Scientist: An aspartate ringed by hydrogen bonds from the binder marks this site on the DUF4362 domain-containing protein from Jeotgalibacillus. The binder is a nanobody, numbered sequentially along its chain.

The target is: MVKKLTLLLTLLLLSACASNNLENTTEVKVSFWKGEEPGSKKDIIQEEKDVDVFVSSTADAEELEPARVIKTAPLLQYSLVQDEEVLDYHLWISENDEGYIQSLRPEESRTYQLDTSSIESLKNLLLENDNEVLLDEISFE

The starting design is: QVQLVESGGGLVQAGGSLRLSCAASGFESSDLSVYWYRQAPGKEREWVAAIHWFGDGTEYADSVKGRFTISRDNAKNTVYLQMNSLKPEDTAVYYCYVGLGRQYWGQGTQVTVSA

Backbone model:
Amino acid sequence: MVKKLTLLLTLLLLSACASNNLENTTEVKVSFWKGEEPGSKKDIIQEEKDVDVFVSSTADAEELEPARVIKTAPLLQYSLVQDEEVLDYHLWISENDEGYIQSLRPEESRTYQLDTSSIESLKNLLLENDNEVLLDEISFE
Amino acid sequence: QVQLVESGGGLVQAGGSLRLSCAASGFESSDLSVYWYRQAPGKEREWVAAIHWFGDGTEYADSVKGRFTISRDNAKNTVYLQMNSLKPEDTAVYYCYVGLGRQYWGQGTQVTVSA
């Protein structure tokens, strides 16, 4: 009679915590740009479902390959507010359904491309107000 | 045209204080997050403090918490870094920075803390 002790070791991938701790975001602060500079329109987003749109869009964005520098002024800046941290980003969304984000910290300031579902969710959230206008186009250097 | 000009650096004894200034032009400093970075000889540039575009949002690196205070004077369009209880390891060139699709850095101001 042979006893087999089978140790099932499941490898839990905790990549989300290792790469970015966005799940602690409690609110999103938004400042809309007008032309080449921030304008007067600001918003504070505290409803969990709306915060989650920003969090998931930020987390799901993929680094742009090849690396490029956006020449166009952003549509807005947003901040993911966490307990002890604030993560600042610029956001671009165009009428042509292109979207990008960039962290404001220089050591993390690569351009990331938003996926299609993130662009749709962000557009719906941001365009609830009839006054919102998307970028005509996004140009690179 | 976005410009940042740092000033206020100098030589100070350990335990002393300095106040750095970052004079901004080409944008309103209250509209953007402004960051302080420092670079010691032979080391990577490191983040020190931030003051965010929303009024009371300030952040500090662990190495300076409780000793450094970042603030903003909107009338002068200037961001300050008050540095207290200075240590020799605070010796570096200090830079202010903003991101506006591009990286904008000041020229830097030298801080030297003698033992």

Colleague: All structures and outcomes here are a model's predictions, plausible but unconfirmed by measurement. Each candidate is built on and compared with the best design so far, the reference.

Scientist: In CDR1, Y35 hydrogen-bonds to that aspartate, target D88, and rests against target L104 and R105. What does Y35K do?

Colleague: Predicted binding is much weaker. No reliable pose emerges. Lysine could in principle pair with aspartate, but its charge apparently cannot replace tyrosine's ring and hydroxyl.

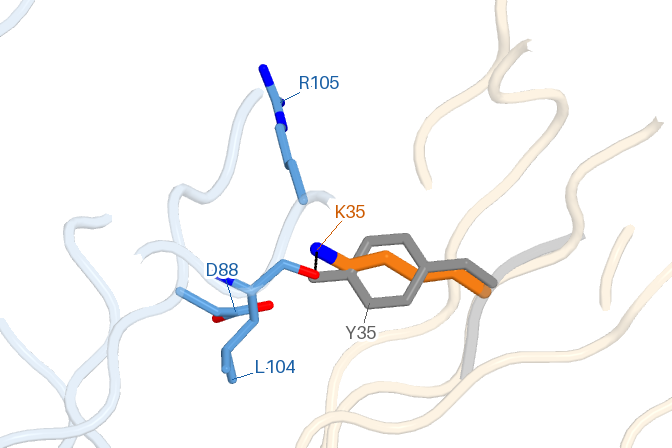
Y35K, with the old side chain gray, the new one orange, and target D88, L104 and R105 blue. The close-ups each come from a single predicted structure, whose polar contacts are dashed; a bond that most other predictions lack is treated as absent in the text.

Scientist: W53 in CDR2 lies across target K29, V30, S31, K42 and Q77 and hydrogen-bonds to S79. What about W53K?

Colleague: It is expected to hurt greatly. The binder's placement becomes uncertain, probably because a thin, flexible chain cannot cover these strands as tryptophan does.

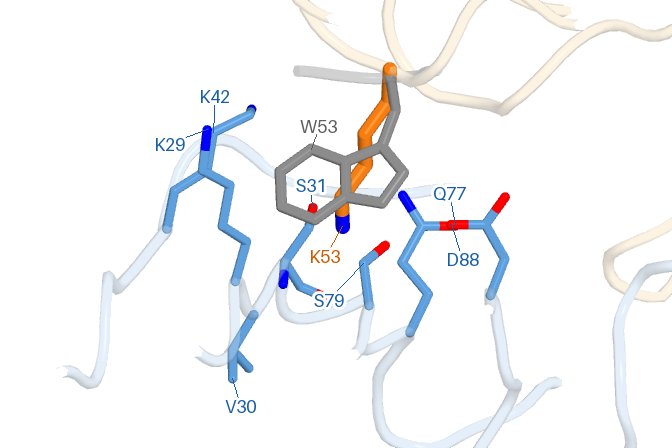
W53K laid onto the reference pose, near target K29, S31, K42, Q77 and S79.

Scientist: In CDR3, Y97 touches target L104 and P106 and hydrogen-bonds to the L104 backbone. And Y97W?

Colleague: Predicted affinity decreases sharply. There is no trustworthy pose to inspect, but tryptophan lacks the hydroxyl and may be too bulky beside this loop.

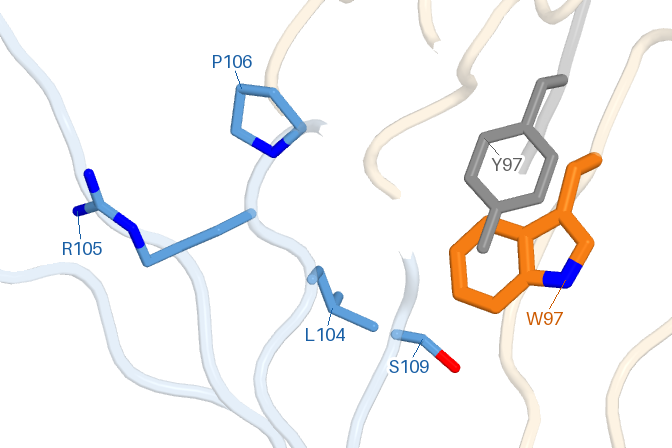
Y97W beside target L104, R105, P106 and S109.

Scientist: Q103N shortens a CDR3 residue that leans on target P106 and hydrogen-bonds to its backbone and to target S109. How does it fare?

Colleague: This candidate is expected to be a weaker binder. Its pose is unresolved; perhaps the shorter amide cannot reach those partners.

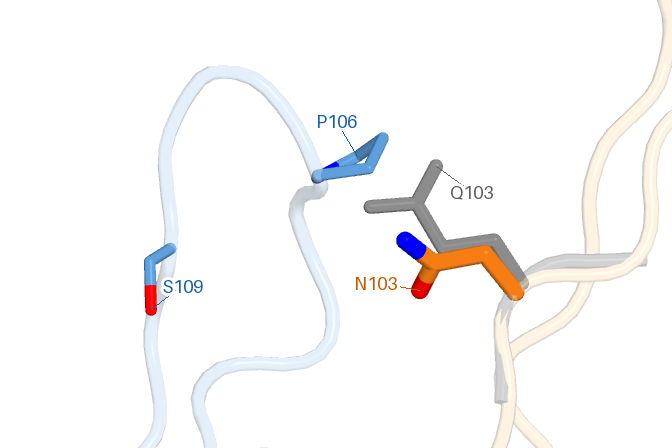
Q103N with target P106 and S109.

Scientist: Take L32M+E59L. L32 in CDR1 touches target P38. E59 in CDR2 contacts target E85, hydrogen-bonds to the V86 backbone and forms a salt bridge with R105.

Colleague: Predicted binding is about the same, so the start remains the reference. M32 still touches target P38, and L59 rests on target E85 and V86. Binder H52 gains a hydrogen bond to target S79, while binder F54 moves from target S79 and V86 to K42 and I44. The gains may offset the lost polar contacts.

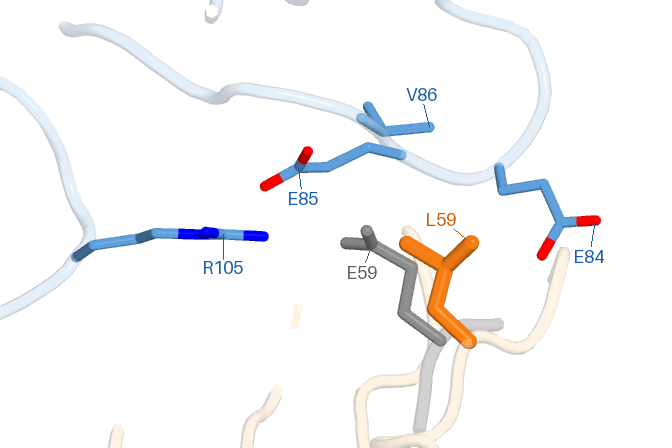
E59L among target E84, E85, V86 and R105.

Scientist: G101 in CDR3 only grazes target V69, I70, H90, W92 and Q102. What comes of G101T?

Colleague: Predicted affinity increases greatly, and this becomes the reference. T101 hydrogen-bonds to target E36. Binder D31 gains a salt bridge with target K42, while binder Q103 loses its bond to the target P106 backbone. A small polar side chain probably engages surface that glycine leaves unused.

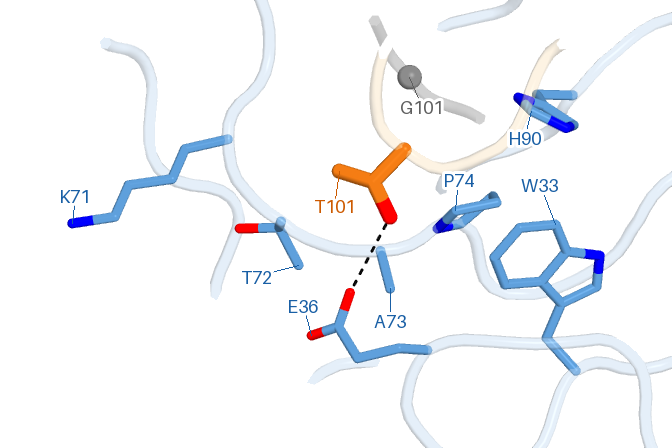
G101T near target W33, E36, A73 and H90.

Scientist: With T101 bonded to target E36, what does T101I do?

Colleague: It is expected to hurt, so threonine stays. I101 sits against target E36 and A73 without the hydrogen bond. A larger, wholly nonpolar group may suit this acidic edge less well.

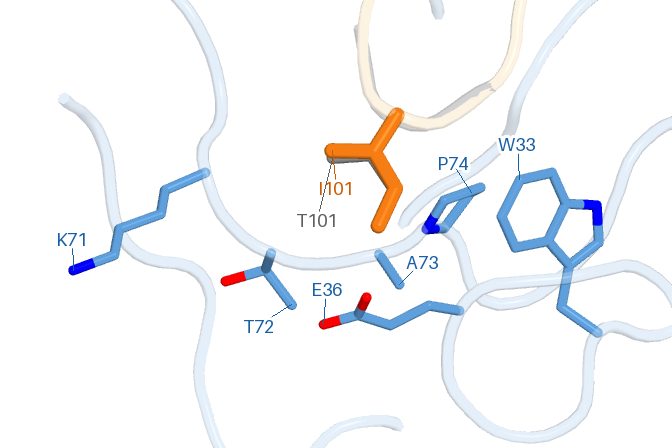
T101I near target W33, E36 and A73.

Scientist: S33 in CDR1 hydrogen-bonds to target D88. How about S33R?

Colleague: Predicted binding is far weaker. Arginine does form a salt bridge with target D88 and a bond to the V86 backbone, but it approaches the target's positive R105. Binder H52 loses its bond to D88, and framework Y37 and W47 lose packing against target E107 and R105, respectively. Crowding and repulsion likely outweigh the new pairing.

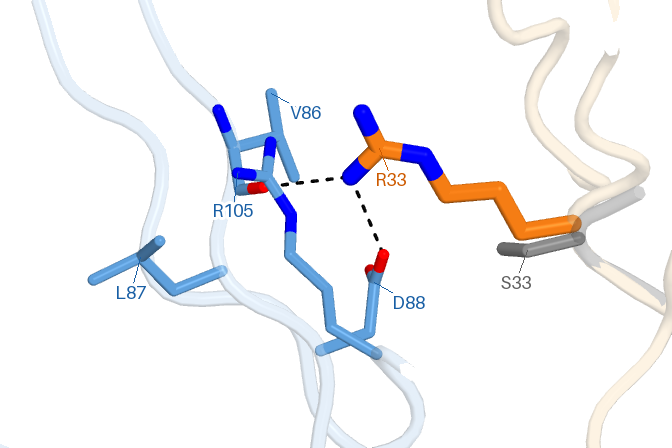
S33R with target V86, D88 and R105.

Scientist: Y97 now touches target P106 and bonds to the L104 backbone. What happens with Y97R?

Colleague: This is expected to be a much weaker binder. R97 keeps the backbone bond but leaves P106, and the pose shifts. Binder D31 and Y35 lose their respective contacts with target P38 and R105, and binder Y37 its bond to target E107. Together with Y97W, this suggests that tyrosine's particular shape matters.

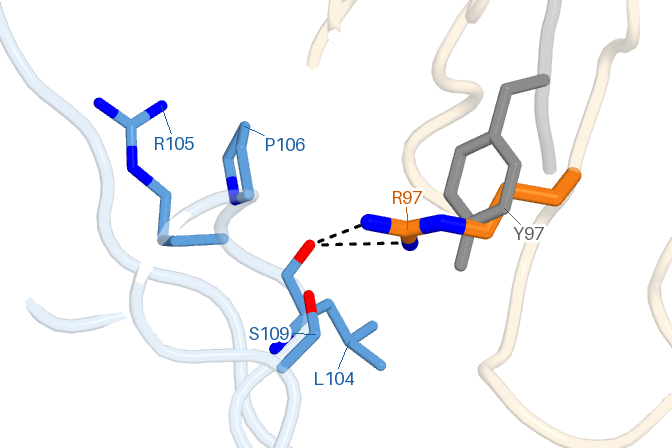
Y97R beside target L104, R105 and P106.

Scientist: And W53L, where tryptophan spans the patch around target K29 and bonds to S79?

Colleague: Predicted affinity decreases steeply. L53 retains target K29, S31 and Q77 but gives up V30, K42 and S79. Nearby contacts rearrange, with binder D31 losing its backbone bond to target Q77. Being hydrophobic seems insufficient without the broad ring and its hydrogen bond donor.

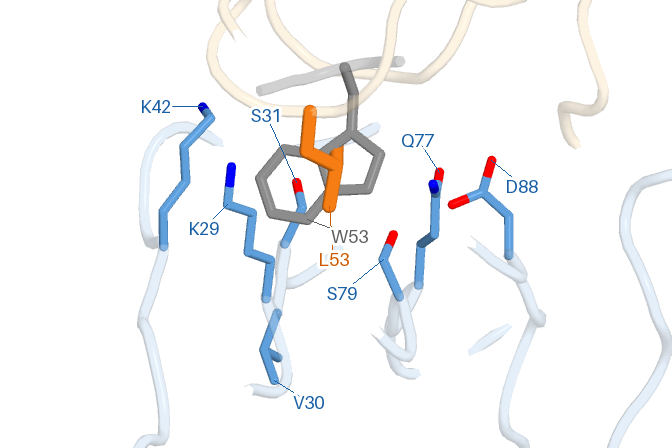
W53L against target K29, V30, S31, K42, Q77 and S79.

Scientist: Y35 currently bonds to target D88 and touches R105. What does Y35D give?

Colleague: It is expected to hurt badly, and no dependable pose results. Aspartate may repel target D88, but since lysine also fares poorly, losing tyrosine is the likelier common cause.

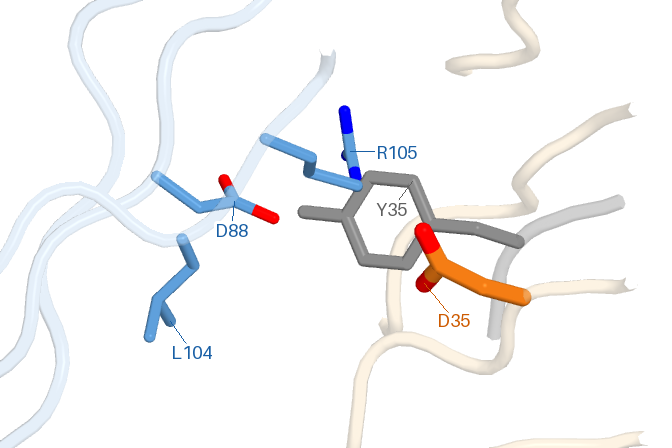
Y35D with target D88, L104 and R105.

Scientist: D31 in CDR1 touches target P38, pairs with K42 and bonds through its own backbone to Q77. What about D31L?

Colleague: Predicted binding is stronger, and the change joins G101T in the reference. L31 loses the salt bridge but keeps the other contacts. Binder T101 trades its hydrogen bond for packing against target W33, E36 and A73, so that bond appears dispensable. Removing a negative charge near the target's acidic loop may be the benefit.

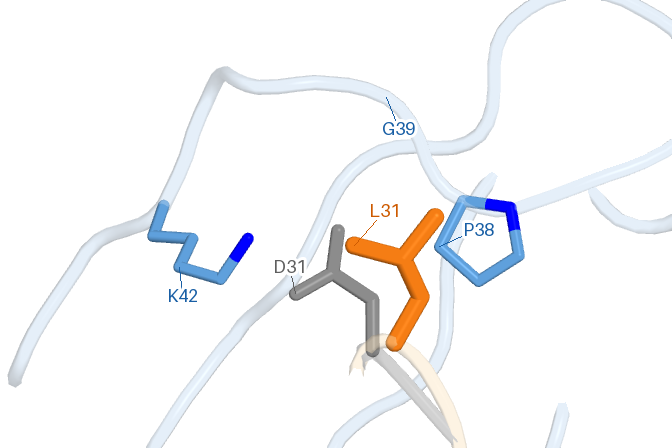
D31L near target P38, G39 and K42.

Scientist: Consider G57K+G99F. G57 in CDR2 has no lasting target contact, and G99 in CDR3 just brushes target H90 and L104.

Colleague: The pair is expected to help, and both enter the reference. K57 lies against target V86, and F99 covers target H90, Q102 and L104. Binder L100 gains target E37, while binder T101 leaves target A73. Filling unused space probably helps, though neither change can be credited alone.

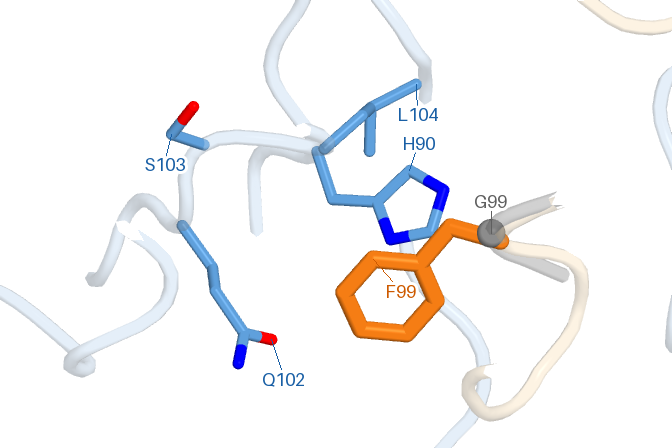
G99F with target H90, Q102, S103 and L104.

Scientist: F54 in CDR2 contacts target K29, S79, V81 and V86, and L100 in CDR3 contacts target W33 and E37. How does F54M+L100R fare?

Colleague: Predicted affinity decreases. M54 bonds through its backbone to target K29 and touches K29, K42 and I44, leaving the valines. R100 keeps target W33 and forms a salt bridge with E37, and binder K57 bonds to the target D83 backbone. Lost hydrophobic packing may outweigh these gains, but either change could be responsible.

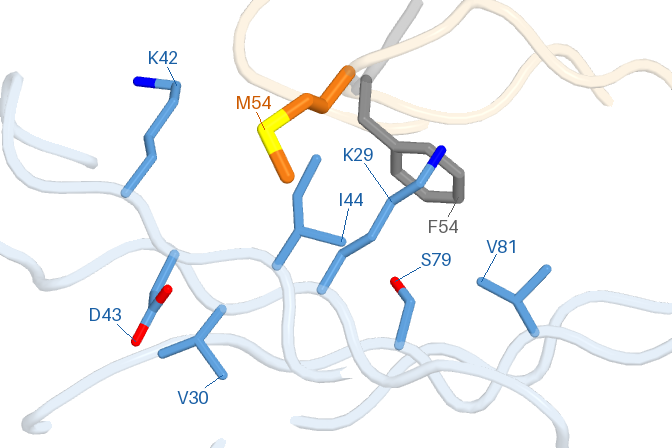
F54M among target K29, K42, I44, S79 and V81.

Scientist: L31 touches target P38 and bonds through its backbone to Q77. What follows from L31G?

Colleague: Predicted binding is essentially unchanged, and the reference keeps leucine. G31 holds the backbone bond without touching target P38. This suggests that D31L helps mainly by removing aspartate.

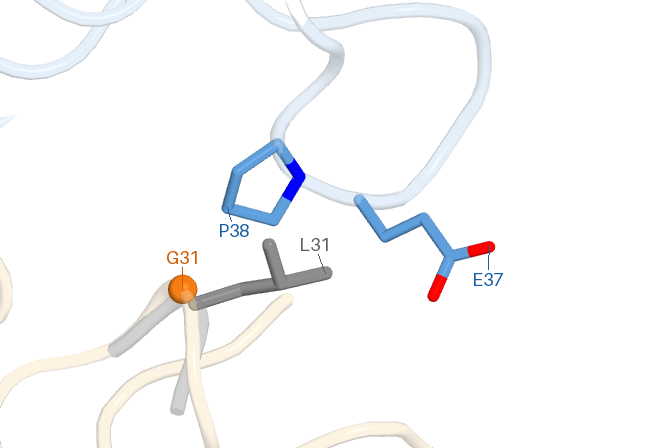
L31G beside target E37 and P38.

Scientist: L32 rests on target P38, and L100 on target W33 and E37. What does L32G+L100Y do?

Colleague: The candidate is expected to be a far weaker binder. G32 makes no stable contact, while Y100 leaves target W33, bonds to E37 and touches E37 and P38. Despite new contacts elsewhere, binder L31 loses target P38 and Q77, and binder T101 loses target E36. Glycine may loosen CDR1, or tyrosine may displace it; their effects cannot be separated.

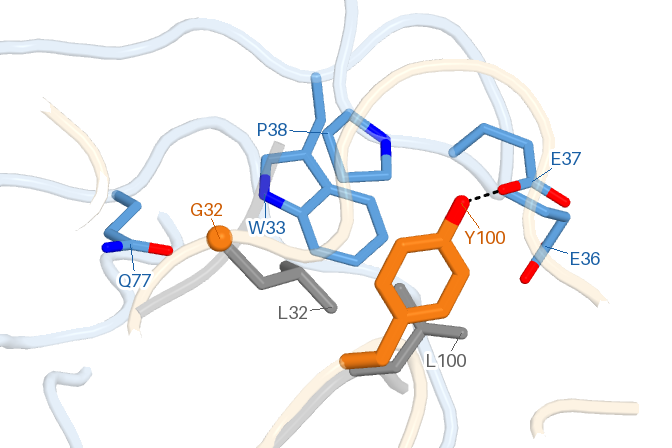
L32G+L100Y near target W33, E36, E37, P38 and Q77.

Scientist: Which design is best overall?

Colleague: The one carrying D31L+G57K+G99F+G101T, with a confidently modelled interface and much stronger predicted binding than the start.

Its sequence is: QVQLVESGGGLVQAGGSLRLSCAASGFESSLLSVYWYRQAPGKEREWVAAIHWFGDKTEYADSVKGRFTISRDNAKNTVYLQMNSLKPEDTAVYYCYVFLTRQYWGQGTQVTVSA

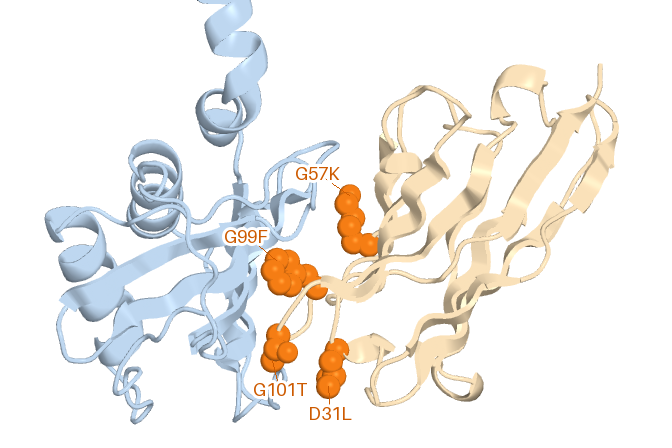
The final complex, with the target pale blue, the binder pale orange and side chains that differ from the start as orange spheres.

Scientist: What does this target want from a binder?

Colleague: The predictions favor specific aromatic anchors: binder W53 across the target's strands, Y35 at target D88, and Y97 against target L104 and P106. They also favor a small hydrogen-bonding residue at binder 33, glutamine's reach at 103, and threonine at 101, the source of the largest gain.

Around that core, they favor an uncharged residue at binder 31, and K57 with F99, judged only together. Binder L32, F54 and L100 seem worth keeping, though that evidence also comes from pairs, and L32M+E59L is tolerated.

They disfavor swapping the anchors for charged or differently sized side chains, and crowding target D88 with arginine. Here a new salt bridge is not expected to make up for a poorer fit.